Designing a nanobody against a nuclear transport factor 2 family protein

The target is a nuclear transport factor 2 family protein from Pseudomonadota: MSTARELLVEFFDCLRNLNTSVDRCVELFADDGVFEFPYLPTVGLDGRFQGKAEIRGVLELIRSNFVSFTLSKIDIHELKDGSGLFTEYHSECFVGGTERVYAQDYVSRLVVENGKIKLLREYLNVILTARALLPNGLADVPESALAMKG

The starting nanobody, numbered sequentially along its chain: QVQLQESGGGLVQAGGSLRVSCAASGRTFSLFSVAWFRQAPGKEREFLAAMSWAGRTEYGDSVRGRFTISRDYAKNSVDLQLDGLRPEDTAVYYCAASYRLIGLTRPEDYDYWGQGTQVTVSS

Structure prediction before any mutation:
Amino acid sequence: MSTARELLVEFFDCLRNLNTSVDRCVELFADDGVFEFPYLPTVGLDGRFQGKAEIRGVLELIRSNFVSFTLSKIDIHELKDGSGLFTEYHSECFVGGTERVYAQDYVSRLVVENGKIKLLREYLNVILTARALLPNGLADVPESALAMKG
Amino acid sequence: QVQLQESGGGLVQAGGSLRVSCAASGRTFSLFSVAWFRQAPGKEREFLAAMSWAGRTEYGDSVRGRFTISRDYAKNSVDLQLDGLRPEDTAVYYCAASYRLIGLTRPEDYDYWGQGTQVTVSS
Repeated sequence: MSTARELLVEFFDCLRNLNTSVDRCVELFADDGVFEFPYLPTVGLDGRFQGKAEIRGVLELIRSNFVSFTLSKIDIHELKDGSGLFTEYHSECFVGGTERVYAQDYVSRLVVENGKIKLLREYLNVILTARALLPNGLADVPESALAMKG
Repeated sequence: QVQLQESGGGLVQAGGSLRVSCAASGRTFSLFSVAWFRQAPGKEREFLAAMSWAGRTEYGDSVRGRFTISRDYAKNSVDLQLDGLRPEDTAVYYCAASYRLIGLTRPEDYDYWGQGTQVTVSS
């Protein structure tokens, strides 16, 4: 059975090769696995995707819009009981549609269950996300997202 | 994999209103930019309105102020309210969807299409 570290390394390899790896990447997740981005709702974006069909949608969005994906500064902190890990890493890509560079620093939690990703939770800087991915940057953050209580 | 289904077309008198709806399954529909186009006989598809996955809207010049695009999260649909209809609005109305973040006004920007719903406006 794959360990949390092996699953993370394979996930990163998929991200570098998404034009040919979407199916492989989806299969890293459990049938009821969750891929989520808890801070994305603060800029009006959906941030929780459960099950392989929804996870495939996220990977397809990434494949369709992000070019020349690189990952660096990878630091991995495995839990002693083997149940998962935390990782920090830097990613960078060109966003074909907005013609902007998208650079991001992540802190992520990966939970493994039966050799599959049960949870991949990605914490990110939403200002960088909005500036790179939204057509008019921060001006496109909807007022309703700003009304969320926190 | 994504299947889009339009509904709400029909026959209406000039000056009237209709609401057309585009439905899809699953939460992944929220990841799409969605647009409405129409095509009259002998013409190319015309852009009407789009809503990006972040909620920004755009309108074609011929329908600005008359048509309104909206997303209904409860129904998992993207709707187009057609007000002030004229005989020249007679066409097949198409829903389209794309994972692209921008570039939303041309038919080639969209990867998924519904089969269309007929709107006919009588004089």

All structures and changes in binding described here are computed by a model that judges predicted interfaces, and none is measured.

1. What does T28S, in the binder's CDR1, do to the starting design? The variant ranks far lower, so the starting sequence remains the working design. T28 rests against E54 on a target helix, whereas with serine the model cannot place the binder reliably. Serine keeps the hydroxyl but lacks threonine's methyl group, which may support that packing or the loop's shape.

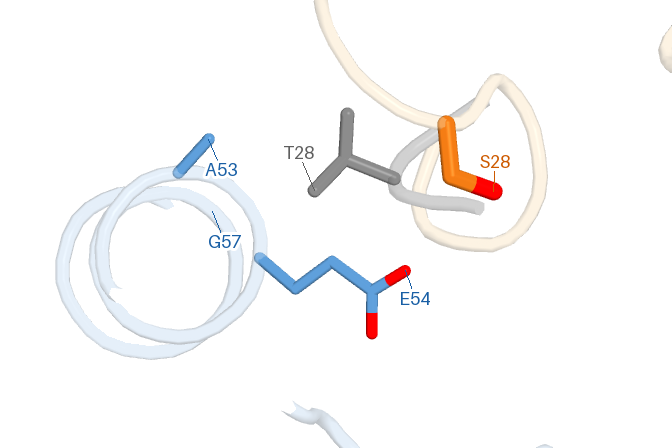
T28S overlaid on the earlier pose near target A53, E54 and G57, with the old side chain gray, the new one orange and target residues blue. Here and below, any dashes link polar atoms that lie close in one sampled model; the description keeps to bonds found in a majority of the models.

2. How does Y99S in CDR3 fare? By the model, it is far less likely to bind. The binder's Y99 lies across the target's helical G57, E60 and L61, while its backbone hydrogen-bonds to N65. Glycine leaves room on a helix for a broad ring, and serine is probably too small to cover that surface. No dependable pose emerges.

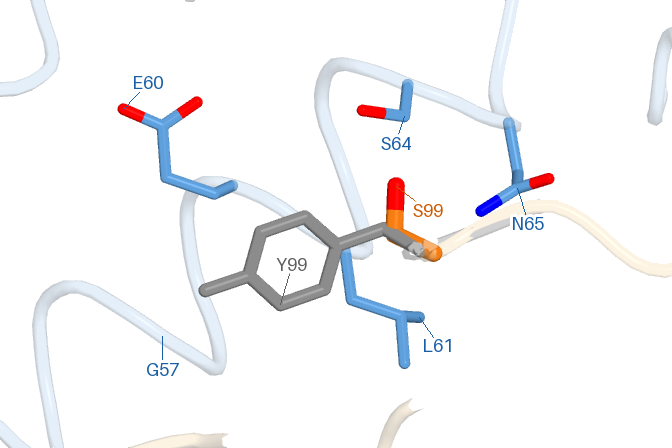
Y99S overlaid on the earlier pose, with target G57, E60, L61, S64 and N65.

3. What happens when CDR1 takes R27Q/S30D/L31M together? The ranking falls steeply, and the binder's placement becomes uncertain. In the working design, R27 has no consistent partner, S30 hydrogen-bonds to target D46, and L31 nestles among target F49, G57, V58 and L61. An aspartate beside D46 could be repelled, but the effects of the three mutations cannot be separated.

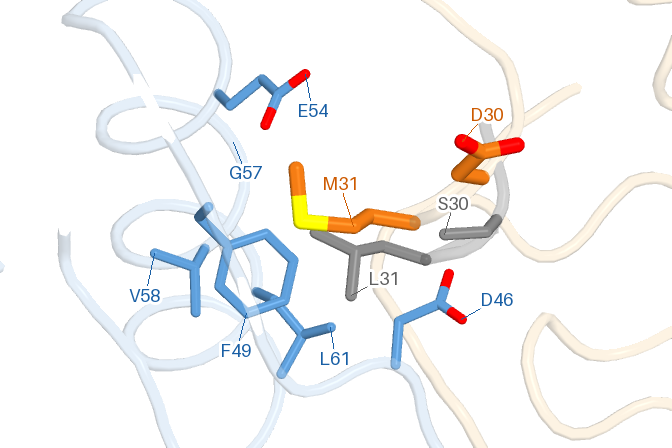
L31M and S30D, with target D46, F49, E54, G57, V58 and L61.

4. And L31I, which exchanges leucine for its isomer? This variant is far less likely to bind in the model, which settles on no clear arrangement. Isoleucine is just as greasy but branches closer to the backbone. The hydrophobic patch around target F49 and V58 therefore seems to select for shape as well.

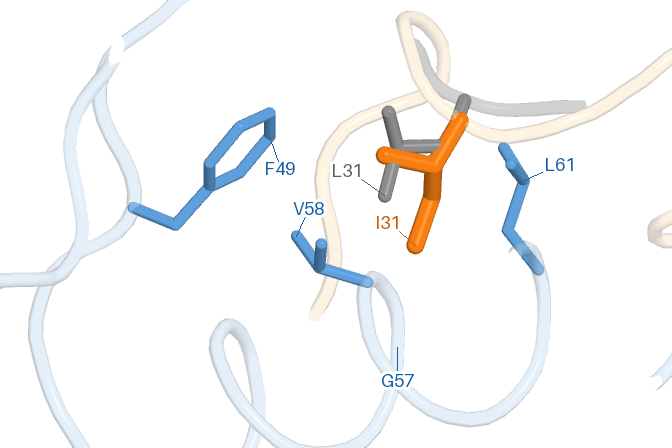
L31I, with target F49, G57, V58 and L61.

5. What comes of I102R in CDR3? It ranks much lower. The binder's I102 sits against G97, T98 and P135, uncharged residues in the target's loops. Arginine brings a long, charged side chain where none of these can offer a counter-charge, which may be why the predicted complex becomes unreliable.

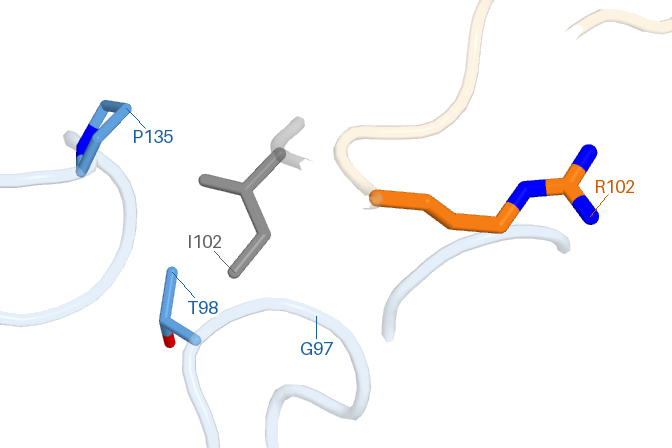
I102R overlaid on the earlier pose, with target G97, T98 and P135.

6. How does R27Y/Y99H/L101Y, spanning CDR1 and CDR3, compare? The model finds it far less likely to bind and gives no trustworthy pose. Histidine is smaller and more polar than the tyrosine covering the target helix. The binder's L101, which packs against target N65 and L133 and hydrogen-bonds to N65 through its backbone, gives way to a bulkier ring. Either change could hurt, and R27Y cannot be excluded.

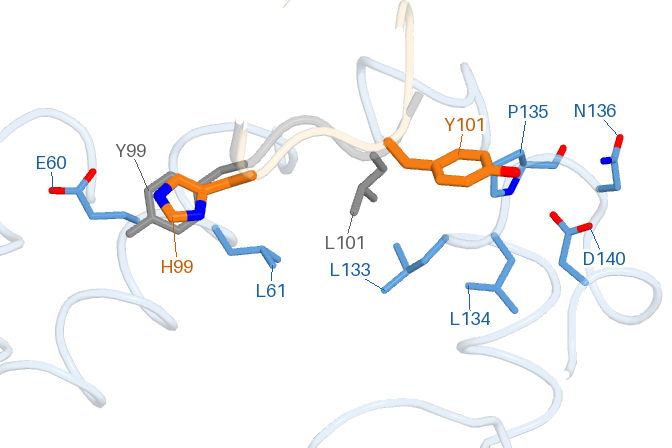
Y99H and L101Y overlaid on the earlier pose, with target residues including E60, L61, L133 and P135.

7. What about L101S alone? It ranks far below the working design, with its position on the target unresolved. Serine could in principle make the same backbone hydrogen bond to target N65, but it cannot match leucine's nonpolar contact with L133. The side chain's bulk probably helps hold CDR3 in place.

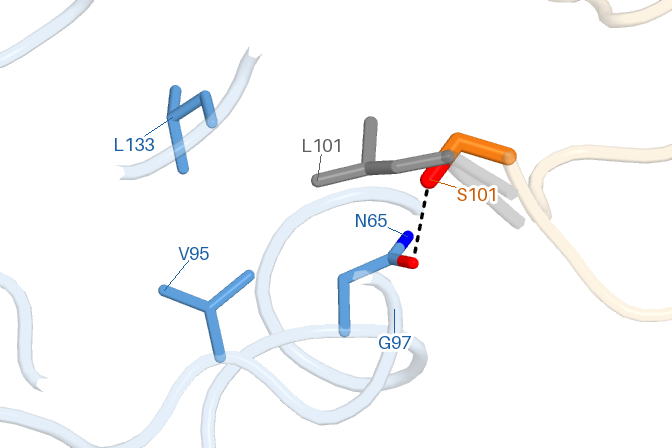
L101S, with target N65, V95, G97 and L133.

8. What follows from Y99F, which removes a single hydroxyl? The predicted chance of binding drops sharply, and no pose is convincing. Phenylalanine retains a ring that could cover target G57, E60 and L61, and tyrosine's hydrogen bond to N65 comes from its backbone. The contacts do not explain why the hydroxyl should matter so much.

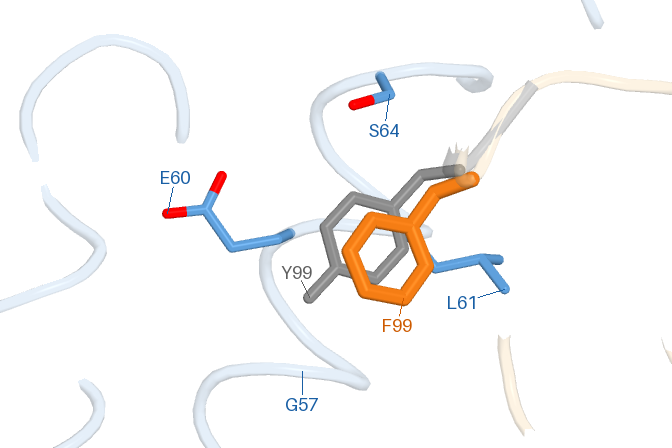
Y99F overlaid on the earlier pose, with target G57, E60, L61 and S64.

9. Where does L31V/R100T/L101V land? It ranks far lower, and the model cannot say how it would sit. Both binder leucines become shorter valines, which may fall short of the target's F49 patch and L133, while R100 had only grazed target N65. Lost packing is a reasonable inference, though no single mutation can be blamed.

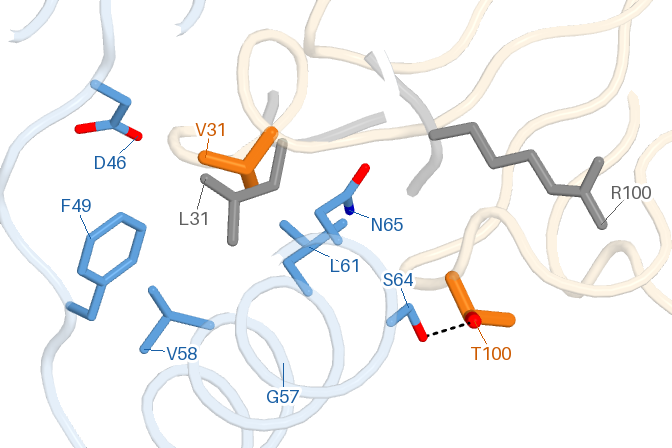
L31V and R100T, with target residues including F49, V58, L61 and N65.

10. What if the CDR3 tyrosine becomes leucine, in Y99L? By the model, this variant is much less likely to bind. Leucine offers hydrophobic bulk but no flat face to lay over target G57, and the pose is again uncertain. Taken with the serine and phenylalanine results, this suggests that the site favors tyrosine's particular combination of shape and polarity.

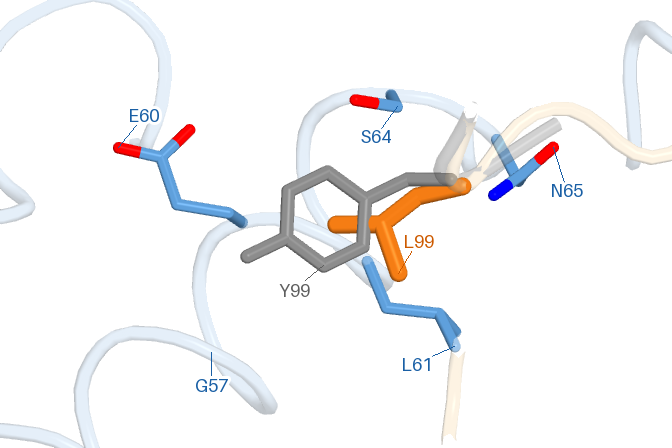
Y99L overlaid on the earlier pose, with target G57, E60, L61, S64 and N65.

11. How does L31F in CDR1 turn out? Its rank is far lower, with no reliable complex predicted. A ring might in principle stack against target F49, but it is wider and stiffer than leucine and may not fit beside V58 and L61. As with isoleucine, being hydrophobic appears insufficient.

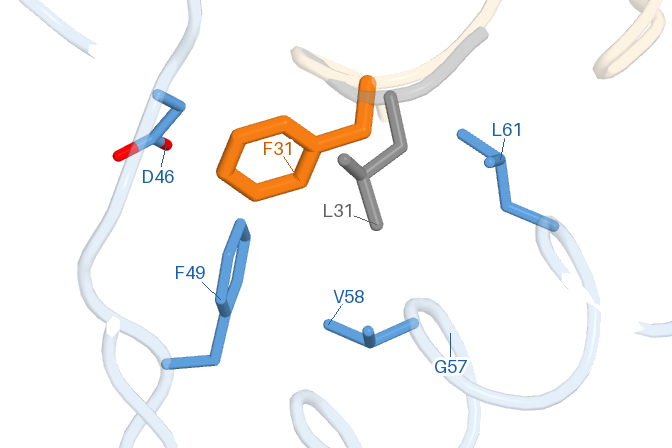
L31F overlaid on the earlier pose, with target D46, F49, G57, V58 and L61.

12. What is the effect of R100S in CDR3? The ranking is essentially unchanged, and the mutation is not kept. Serine brushes target N65 as lightly as arginine did, so this position seems to contribute little. Elsewhere, the binder's R56 gains contact with target N136, and its I102 loses contact with target T98.

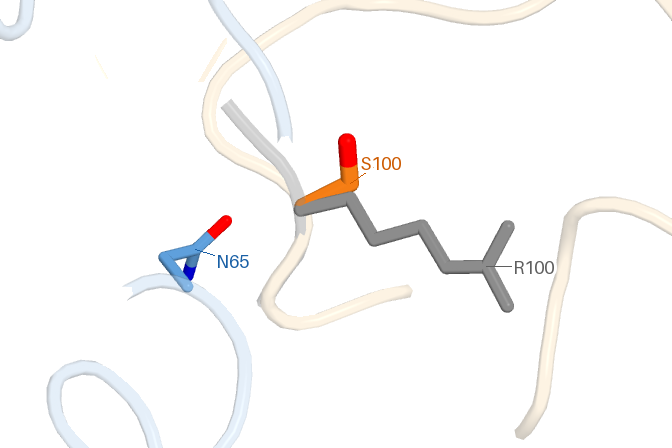
R100S beside target N65.

13. Over in CDR2, what does A54R do? The model rates it less likely to bind. The binder's A54 sits at the fringe of target L45 and L134, and with arginine the pose becomes doubtful. A large charged group probably suits these leucines poorly, so even a lightly touching position can be constrained.

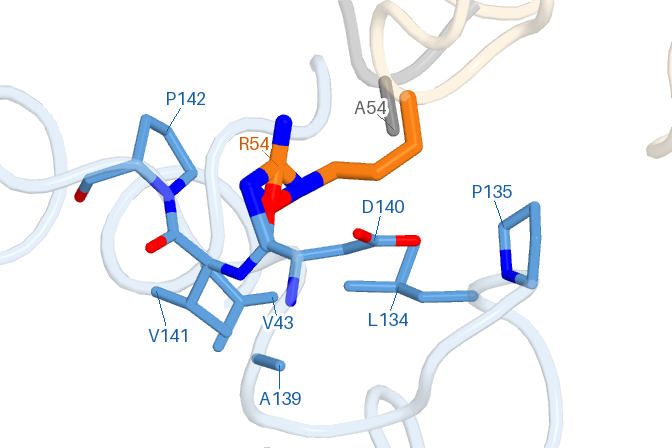
A54R, with target residues including V43, L134, P135 and D140.

14. What about its neighbor, with W53I? This variant ranks higher and becomes the working design. The binder's tryptophan touched target L45 and L133, whereas isoleucine keeps only L45, and the binder's I102 also slips off target T98. The contacts do not account for the gain, though a compact hydrophobic residue may be easier to accommodate in this pose.

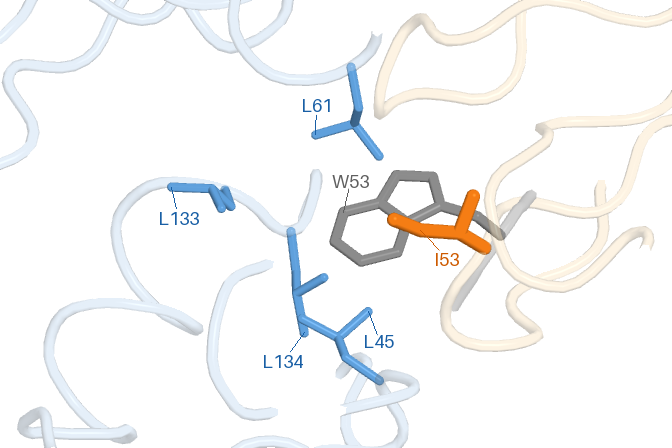
W53I, with target L45, L61, L133 and L134.

15. With I53 in place, how does R56A in the binder's CDR2 fare? It is more likely to bind, by the model, and is carried forward. Arginine formed a salt bridge with target D140, and alanine gives that up while still touching D140. The binder's S52 now meets target P135, and its I102 trades target G97 for T98. An exposed salt bridge is often worth little, and removing the long side chain may let CDR2 settle against the P135 loop.

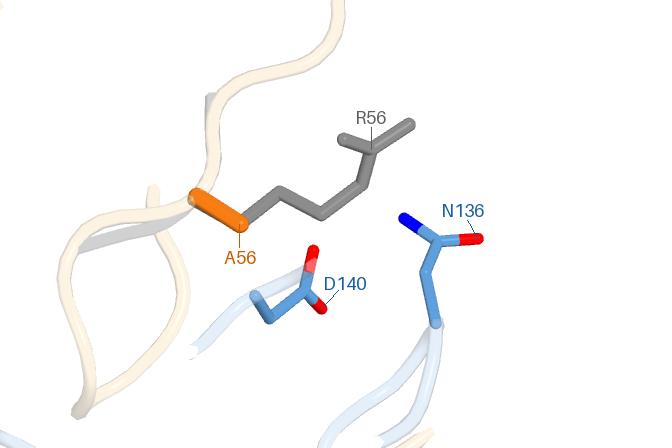
The binder's R56A, with target N136 and D140.

16. What does Y99S do now that the working design carries W53I/R56A? It ranks far lower. This time the pose can be read: S99 keeps the backbone hydrogen bond to target N65 and adds a hydrogen bond to S64, but the packing on G57, E60 and L61 is gone. The binder's R27 gains a salt bridge to target E60, while its S30 loses D46 and its L31 loses V58 and L61. The new polar contacts apparently cannot replace a ring that also seems to help seat CDR1.

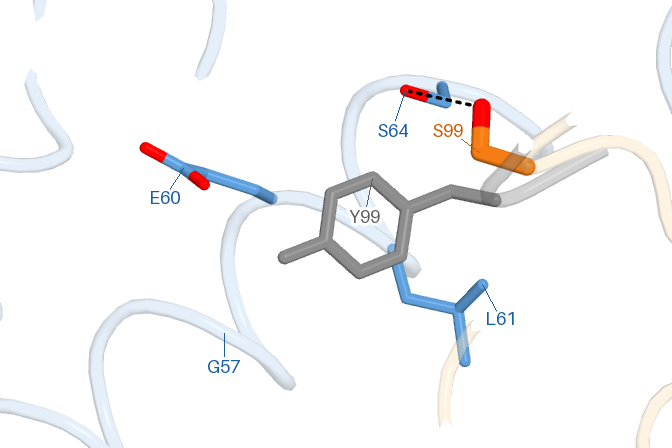
Y99S, with target G57, E60, L61 and S64.

17. And S30K/L31M/I53W, which alters CDR1 and restores the CDR2 tryptophan? The variant ranks higher and becomes the working design, in a shifted pose. Where binder S30 hydrogen-bonded to target D46, K30 packs against D46, F49 and E54, hydrogen-bonds to the backbone of R48 and forms a salt bridge with E54. M31 keeps leucine's partners, and W53 reaches beyond target L45 to L61, L133 and L134. The binder's R27 pairs with target E60, T28 adds A53 and I102 regains G97, while the binder's S52, A54 and A56 lose contacts with P135, L134 and D140, respectively. Lysine plausibly suits this acidic spot better than the aspartate that accompanied M31 earlier, but the credit belongs to the combination.

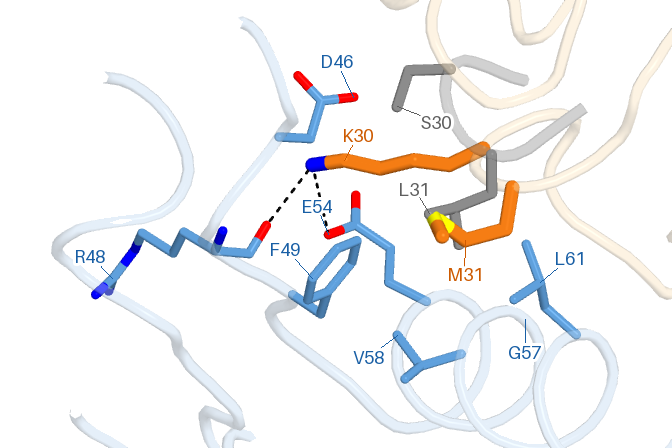
L31M and S30K, with target D46, R48, F49, E54, G57, V58 and L61.

18. How does T28N/L101I/I102N compare with that design? It is far less likely to bind, according to the model, and is dropped. The binder's I101 preserves leucine's contacts with target L61, N65 and L133, but N102 keeps only T98, losing G97 and P135. N28 exchanges packing on target A53 and E54 for a hydrogen bond to the A53 backbone. The binder's R27 moves to A53, leaving both its E60 salt bridge and the like-charged target R56. The polar asparagines may cost too much packing, although neither is tested alone.

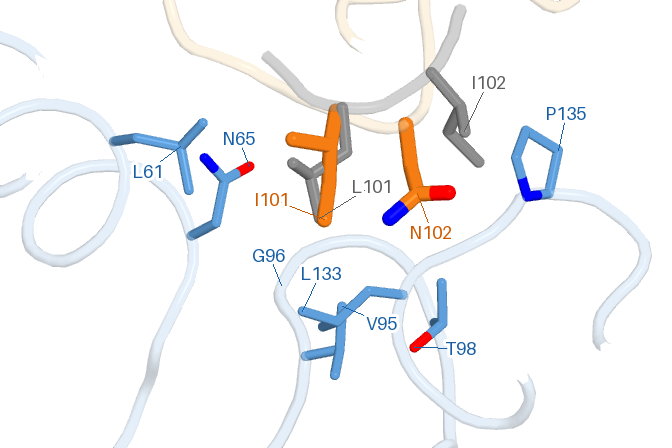
L101I and I102N, with target residues including L61, N65, T98, L133 and P135.

The best design overall is the variant from trial 17, which differs from the start by S30K/L31M/R56A. It ranks far higher than the starting nanobody, and its interface is predicted with confidence: QVQLQESGGGLVQAGGSLRVSCAASGRTFKMFSVAWFRQAPGKEREFLAAMSWAGATEYGDSVRGRFTISRDYAKNSVDLQLDGLRPEDTAVYYCAASYRLIGLTRPEDYDYWGQGTQVTVSS

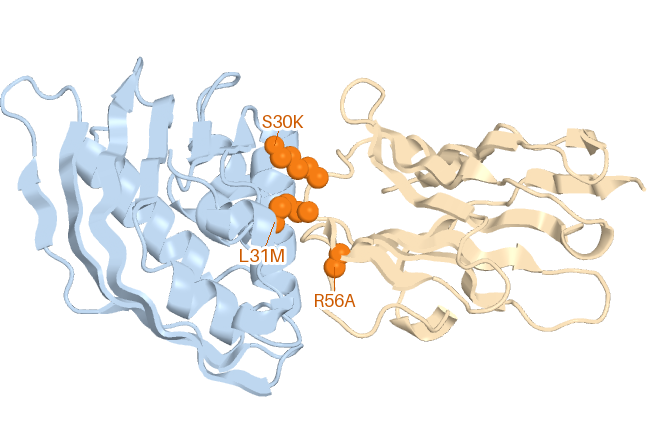
The final complex, with the target pale blue, the binder pale orange and the side chains that differ from the start as orange spheres.

The predictions favor a binder that covers the target's helix from A53 to N65 and the hydrophobic residues beside it. In CDR3, that means tyrosine at 99 over target G57, E60 and L61, leucine at 101 against L133, and isoleucine at 102 against P135, with the backbones of 99 and 101 hydrogen-bonding to N65. In CDR1, they favor threonine at 28 and leucine or methionine at 31 in the F49 patch. Lysine at 30, near target D46 and E54, is part of the best combination, in which the binder's R27 also pairs with E60. In CDR2, position 53 takes a hydrophobic residue against target L45, with isoleucine or tryptophan depending on context, and alanine is favored over arginine at 56. Position 100 tolerates serine.

The modelled results argue against replacing the binder's Y99, putting serine at 28 or 101, isoleucine or phenylalanine at 31, or arginine at 54 or 102. They also caution against trading close packing for an extra hydrogen bond.